# Mutating a minibinder against a phage tail assembly protein

## Starting design

The starting design is an 84-residue helical minibinder that sits against a mostly helical surface of its target, a phage tail assembly protein.

Target sequence, possibly a single domain: MEQKEIILDTPIQRGETTISSLIVRSPKKAAHLRGLNTMDIVQMNVDTLIKLLPRITDLTEKEVGDMDPADLLKAGVVVVGFLMGSQQEAYLTA

Starting binder: SEEQQEQYAQAFEMTLKSMGSKEAQELAEVLRLFIRGEDEKAMALLKKTQKEIEANKDGPNAQKLENQSLILQEMIETQQAANQ

Backbone model:
Amino acid sequence: MEQKEIILDTPIQRGETTISSLIVRSPKKAAHLRGLNTMDIVQMNVDTLIKLLPRITDLTEKEVGDMDPADLLKAGVVVVGFLMGSQQEAYLTA
Amino acid sequence: SEEQQEQYAQAFEMTLKSMGSKEAQELAEVLRLFIRGEDEKAMALLKKTQKEIEANKDGPNAQKLENQSLILQEMIETQQAANQ
């Protein structure tokens, strides 16, 4: 399963636990993208990312909504990269 | 799916086209170079464009241009790592 770890500039507090890194998984299922607009995703619209990231990370929607904006951007870059892919093969072989 | 990936790439290019700036046109060219397999040229143009975006950080769409440039950087770096 394709995924990447990002290091958070602002660790997330979950009770007594401090979360300092986040695993972002590739959106592999239609359910991961359900109800989300393609243009909003590629533009890294904040409201859209707050809905998307809970489906592909271990964070809740509240935790994503409380993220440092810079960290939210890091996660968004990784997700859009997955969706557009390093899929030169698809473009070149088509 | 390949259709989905093409849909996202098209949406990305449309976003850049809507900005209309020189920097947006350069980022669109970065994507085209990447798609053609010209990773080194794509990265070189990307780095040049990123300097121009920083130099014009008070201009319209400066934040959006920076965000889109980071997506392209992620894509190119991921492909380069896979080629090793």
């Amino acid at each position: 399963m394709e995924q990447k770890e990002i290091i958070l500039d602002t660790p997330i507090q979950r009770g007594e636990t401090t979360i300092s890194s986040l695993i972002v998984r590739s959106p592999k299922k239609a359910a991961h993208l359900r109800g989300l607009n393609t243009m909003d995703i590629v533009q890294m619209n904040v409201d859209t990312l707050i809905k998307l990231l809970p489906r592909i990370t271990d964070l809740t929607e509240k935790e994503v909504g409380d993220m440092d904006p810079a960290d939210l951007l890091k996660a968004g870059v990784v997700v859009v990269g997955f969706l557009m892919g390093s899929q030169q093969e698809a473009y070149l072989t088509a | 799916s390949e259709e989905q990936q093409e849909q996202y790439a098209q949406a990305f290019e449309m976003t850049l086209k809507s900005m209309g700036s020189k920097e947006a046109q350069e980022l669109a060219e970065v994507l085209r170079l990447f798609i053609r397999g010209e990773d080194e040229k794509a990265m070189a143009l990307l780095k040049k464009t990123q300097k121009e975006i920083e130099a014009n950080k008070d201009g319209p769409n400066a934040q959006k241009l920076e965000n889109q440039s980071l997506i392209l950087q992620e894509m190119i770096e991921t492909q380069q790592a896979a080629n090793q």

Every structure and binding outcome here is predicted, not measured.

Binder helices 1 and 4 make most of the contacts. On helix 1, Y8 rests against target T38, I41, V42, L83 and M84, with A11 and F12 alongside. On helix 4, I71 meets target M44, V77 and V80, while E74 forms a salt bridge with target K4. Each trial mutates the incumbent, the best design so far.

## Trial 1: I71L and E74I

With I71L and E74I, the design is predicted to bind far more weakly. No reliable pose emerges, so only the old contacts offer clues. Leucine reshapes the side chain facing target M44, V77 and V80, and isoleucine cannot form the salt bridge to target K4. Either could be responsible.

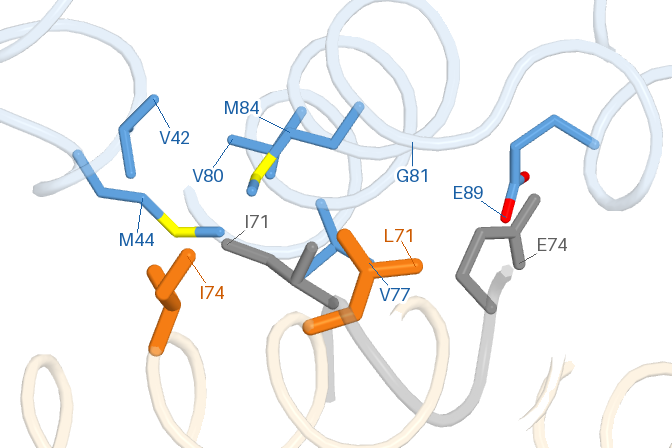
I71L and E74I near target M44, V77 and V80, with old side chains gray, new ones orange and target residues blue. Only one of the repeated predictions is pictured each time, with dashes for its possible hydrogen bonds; the text goes by what most predictions agree on, which may be fewer bonds.

## Trial 2: E2Q and I71M

E2Q with I71M also gives far weaker predicted binding, and the binder's placement is uncertain. E2 touches only target A90, whereas I71 occupies a hydrophobic patch. Flexible methionine may fit there less well than branched isoleucine, though its effect is not isolated.

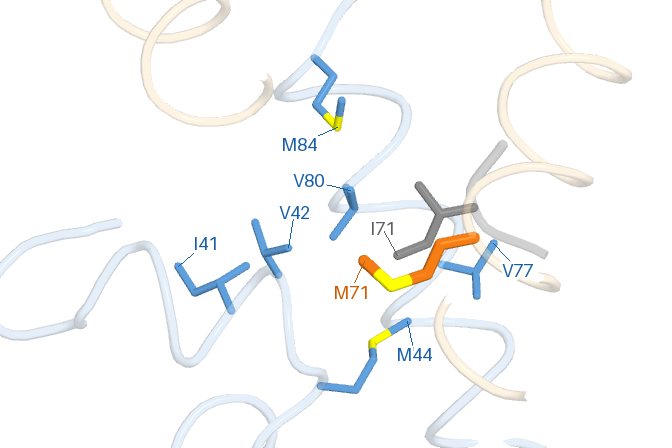
I71M beside target M44, V77 and V80.

## Trial 3: E2R and Q7E

The E2R and Q7E variant is predicted to bind more tightly and becomes the incumbent. E7 keeps the hydrogen bond to target T38, whose hydroxyl suits a carboxylate, and now also lies against that residue. Position 2 lets go of target A90. Elsewhere, binder M75 reaches target G81, and binder D39 loses its hydrogen bond to target Q88. Neither mutation can take sole credit.

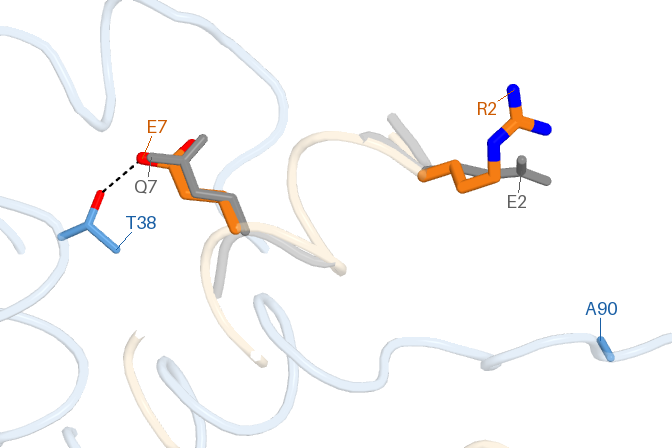
Q7E and E2R with target T38 and A90.

## Trial 4: Y8F and Q79R

Y8F and Q79R together weaken predicted binding. F8 retains tyrosine's partners and adds target L33, while R79 only grazes target Q88, against which Q79 rests. The missing hydroxyl or the new charge might matter, but the contacts do not settle it.

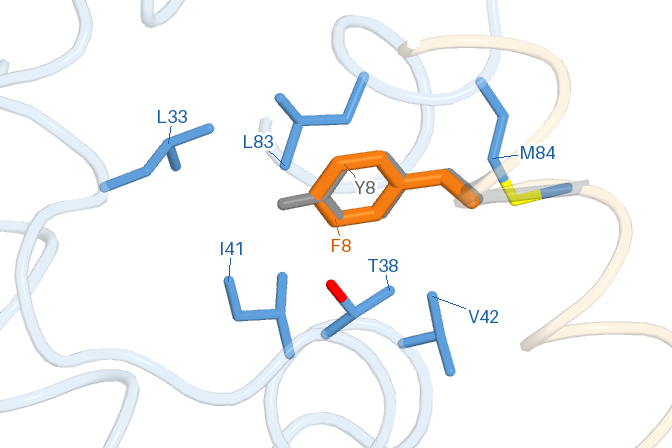
Y8F among target L33, T38, I41, V42 and L83.

## Trial 5: Q4L and R36E

Carrying Q4L and R36E, the design is predicted to bind more tightly, so both are kept. Q4 merely brushes target P27, L33 and L83, whereas L4 settles against that L33, a plausible hydrophobic gain. E36, on helix 2, just skims target L92. Binder F12 and I35 also gain contact with target V42 and Y91 respectively, and binder D39 recovers its hydrogen bond.

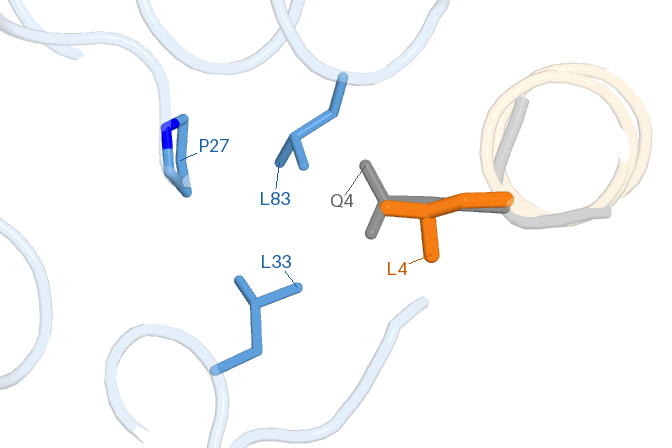
Q4L near target P27, L33 and L83.

## Trial 6: R2A and A11M

R2A plus A11M is predicted to bind much more weakly. In the current incumbent, R2 hydrogen-bonds to the backbone of target A90, which alanine's side chain cannot do. M11 extends beyond target V42 to T38 and M39, and binder E7 loses its hydrogen bond to target T38. The larger residue may crowd this site.

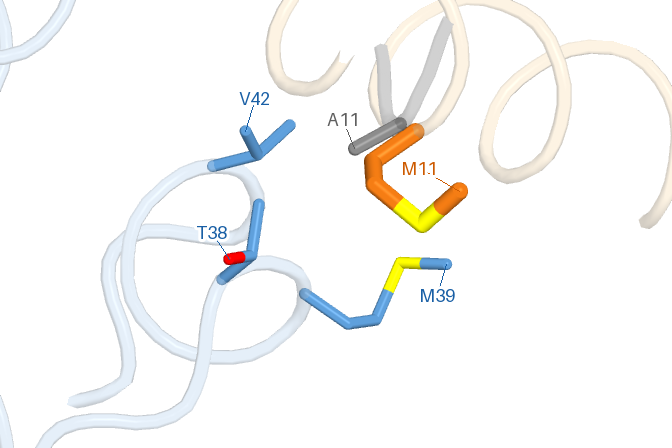
A11M against target T38, M39 and V42.

## Trial 7: R2N and F34L

R2N and F34L yield tighter predicted binding and a new incumbent. The contacts do not explain why. N2 gives up target A90, and L34, on helix 2, loses phenylalanine's packing and backbone hydrogen bond with target Q88. Binder I35, D39 and T78 lose interactions too, suggesting that these are dispensable.

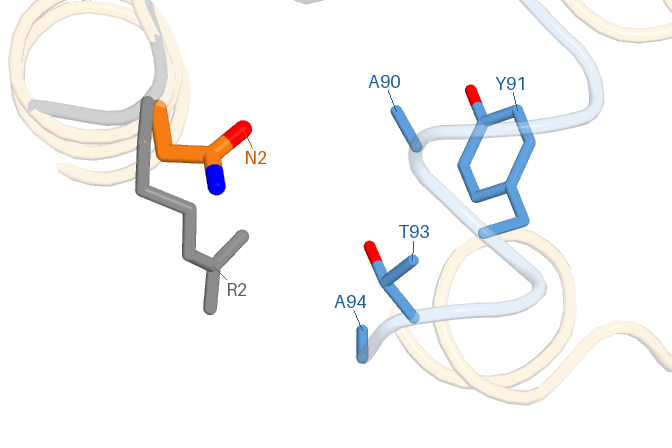
R2N with target A90, Y91, T93 and A94.

## Trial 8: Y8Q and A82N

The variant with Y8Q and A82N is expected to bind far more weakly, and its pose is unresolved. A82 has no stable target partner, so suspicion falls on Y8Q, which offers a polar amide to the hydrophobic target residues I41, V42 and L83.

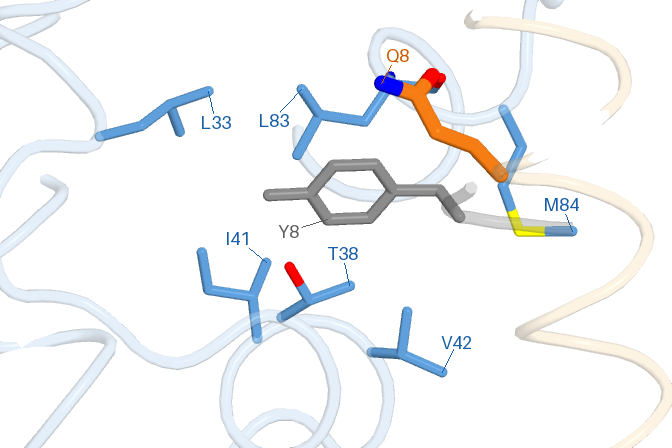
Y8Q laid onto the incumbent's pose, near target I41, V42 and L83.

## Trial 9: Q79H and A82S

Predicted binding is weaker with Q79H and A82S. Neither position, near the end of helix 4, steadily engages the target in the incumbent. H79 now meets target L92, while S82 stays free. Binder Q5 moves from target M84 and G85 to S86 and Q87. No clear cause stands out.

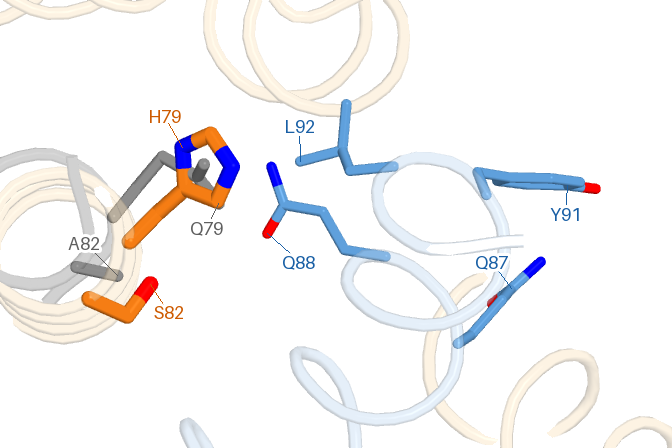
Q79H and A82S near target Q87, Q88, Y91 and L92.

## Trial 10: A11W and Q79H

Combining A11W with Q79H gives a design predicted to bind far more weakly, with no dependable pose. Q79H accompanies a milder loss in trial 9, which points toward A11W. Tryptophan probably lacks room where alanine's methyl group meets target V42.

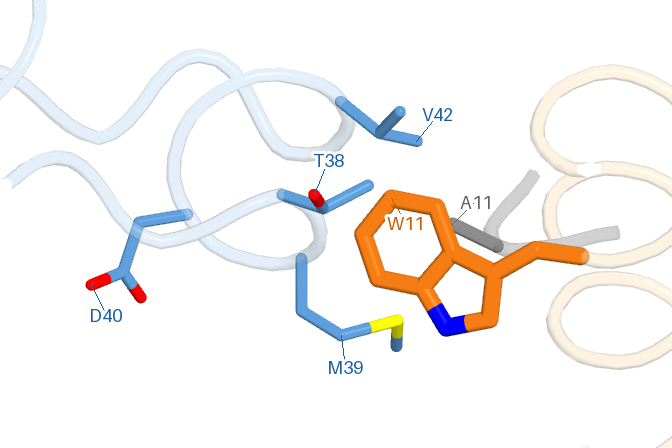
A11W laid onto the incumbent's pose, beside target T38, M39 and V42.

## Trial 11: F12L and E74Q

After F12L and E74Q, modelled binding is much weaker and the binder cannot be placed reliably. Leucine removes the ring lying on target V42 and M84. Glutamine keeps roughly glutamate's shape but lacks the charge that pairs with target K4. Both losses could contribute.

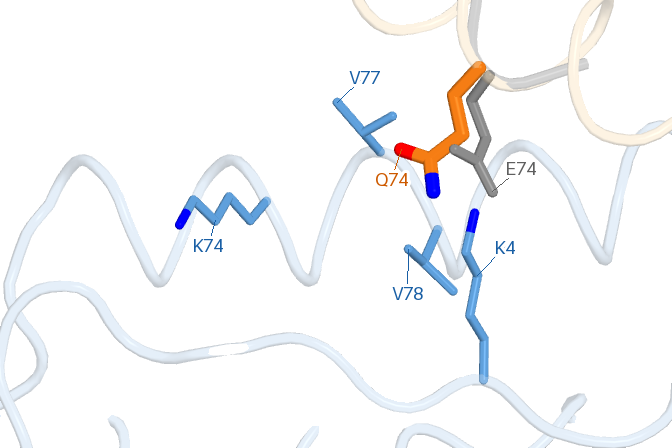
E74Q laid onto the incumbent's pose, near target K4 and V77.

## Trial 12: Q5L and Y8M

The Q5L and Y8M design is predicted to bind far more weakly, and its pose shifts. M8 touches target T38, L83 and M84 but loses I41 and V42. L5 leaves target M84 and G85 for Q87, Q88 and Y91. The new contacts apparently fail to make up for the original seating of helix 1.

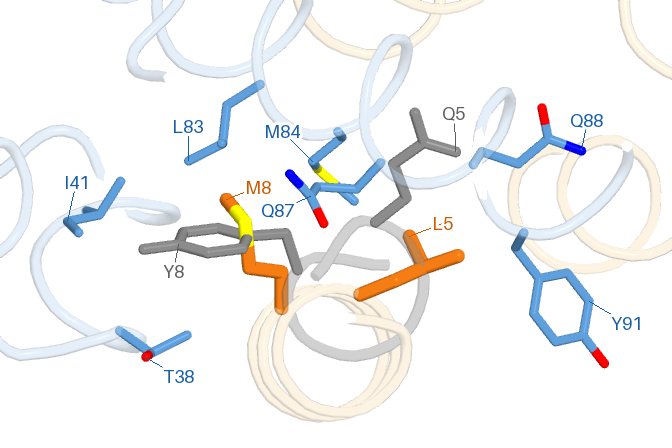
Y8M and Q5L with target T38, L83, M84, Q87, Q88 and Y91.

## Trial 13: I71K and A82N

I71K with A82N sharply weakens predicted binding and leaves no trustworthy pose. Lysine would bring a charge among target M44, V77 and V80, where burial is likely costly. A82N lies off the interface, although it is never tested alone.

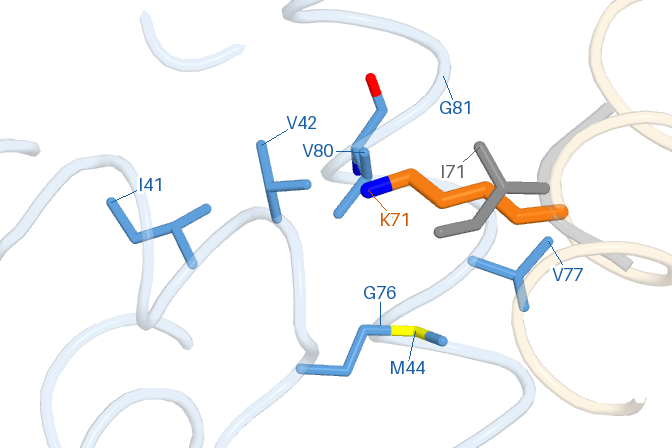
I71K laid onto the incumbent's pose, among target M44, V77 and V80.

## Trial 14: K64R and M75F

With K64R and M75F, the binder is predicted to bind far more weakly. R64 loses lysine's contact with target Q43. F75 keeps target M84 and adds G85 and Q88, but binder L31 loses its own contact with that methionine. The rigid ring may disturb neighboring packing.

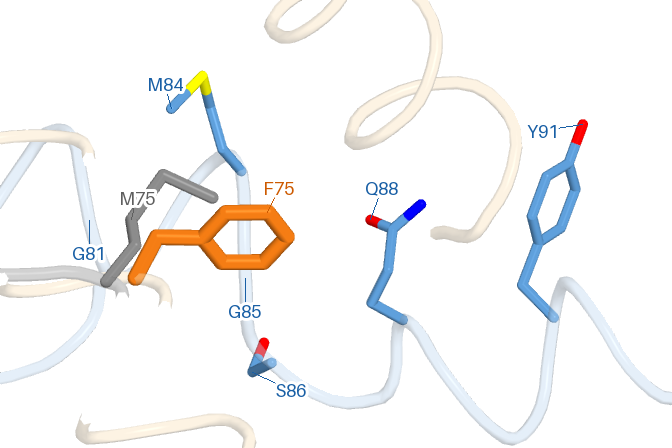
M75F beside target M84, G85 and Q88.

## Trial 15: A11W and N67W

Much weaker binding is predicted for A11W and N67W, with the docking left uncertain. Two bulky rings replace small side chains that touch target V42 and M44. Crowding at position 11 would fit trials 6 and 10, while the share due to N67W is unknown.

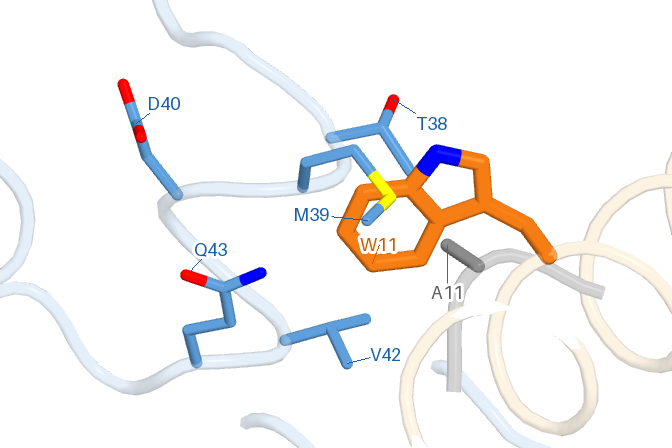
A11W laid onto the incumbent's pose, near target M39, V42 and Q43.

## Trial 16: Y8L and L34Y

The Y8L and L34Y variant is predicted to bind about as tightly as the incumbent, which stays. L8 keeps target T38 and L83 but loses I41 and V42. Y34 hydrogen-bonds to the backbone of target G85 and gains packing and a backbone hydrogen bond with target Q88. These gains may offset the smaller side chain at position 8.

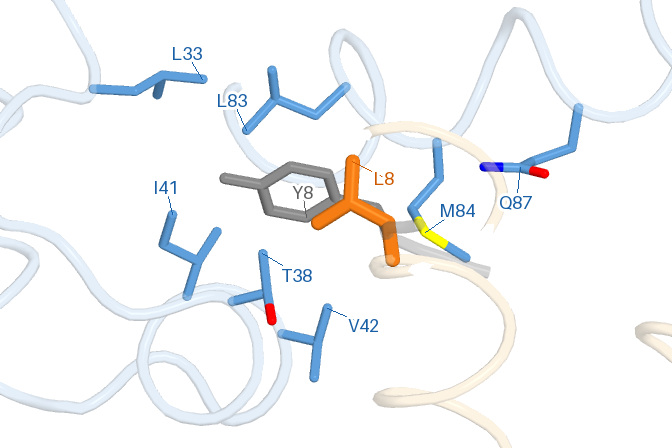
Y8L among target T38, I41, V42 and L83.

## Best design

The best design comes from trial 7 and differs from the start by E2N, Q4L, Q7E, F34L and R36E. It is predicted to bind far more tightly than the start, with a confidently modelled interface.

Final binder: SNELQEEYAQAFEMTLKSMGSKEAQELAEVLRLLIEGEDEKAMALLKKTQKEIEANKDGPNAQKLENQSLILQEMIETQQAANQ

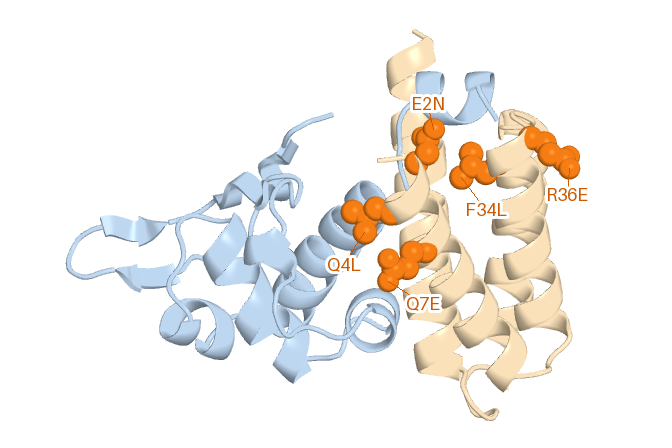
The final complex, with the target pale blue, the binder pale orange and side chains that differ from the start as orange spheres.

## What this target wants

The predictions favor a closely fitted hydrophobic face on binder helices 1 and 4, although paired mutations make each preference an inference. That face has Y8 across target I41, V42 and L83, a small A11 against target V42, F12 and M75 on target M84, and I71 among target M44, V77 and V80. Binder L4 extends it to target L33.

Around it, the favored design pairs an acidic E74 with target K4. Binder E7, T15 and Q68 hydrogen-bond to target T38, Q43 and the V42 backbone respectively.

The predictions argue against bulk at binder position 11, replacing I71 even with leucine or methionine, and neutralizing E74. Tyrosine is the safest choice at position 8, where leucine breaks even when accompanied by L34Y. Extra contacts with the target's Q87 to L92 stretch do not reliably tighten predicted binding.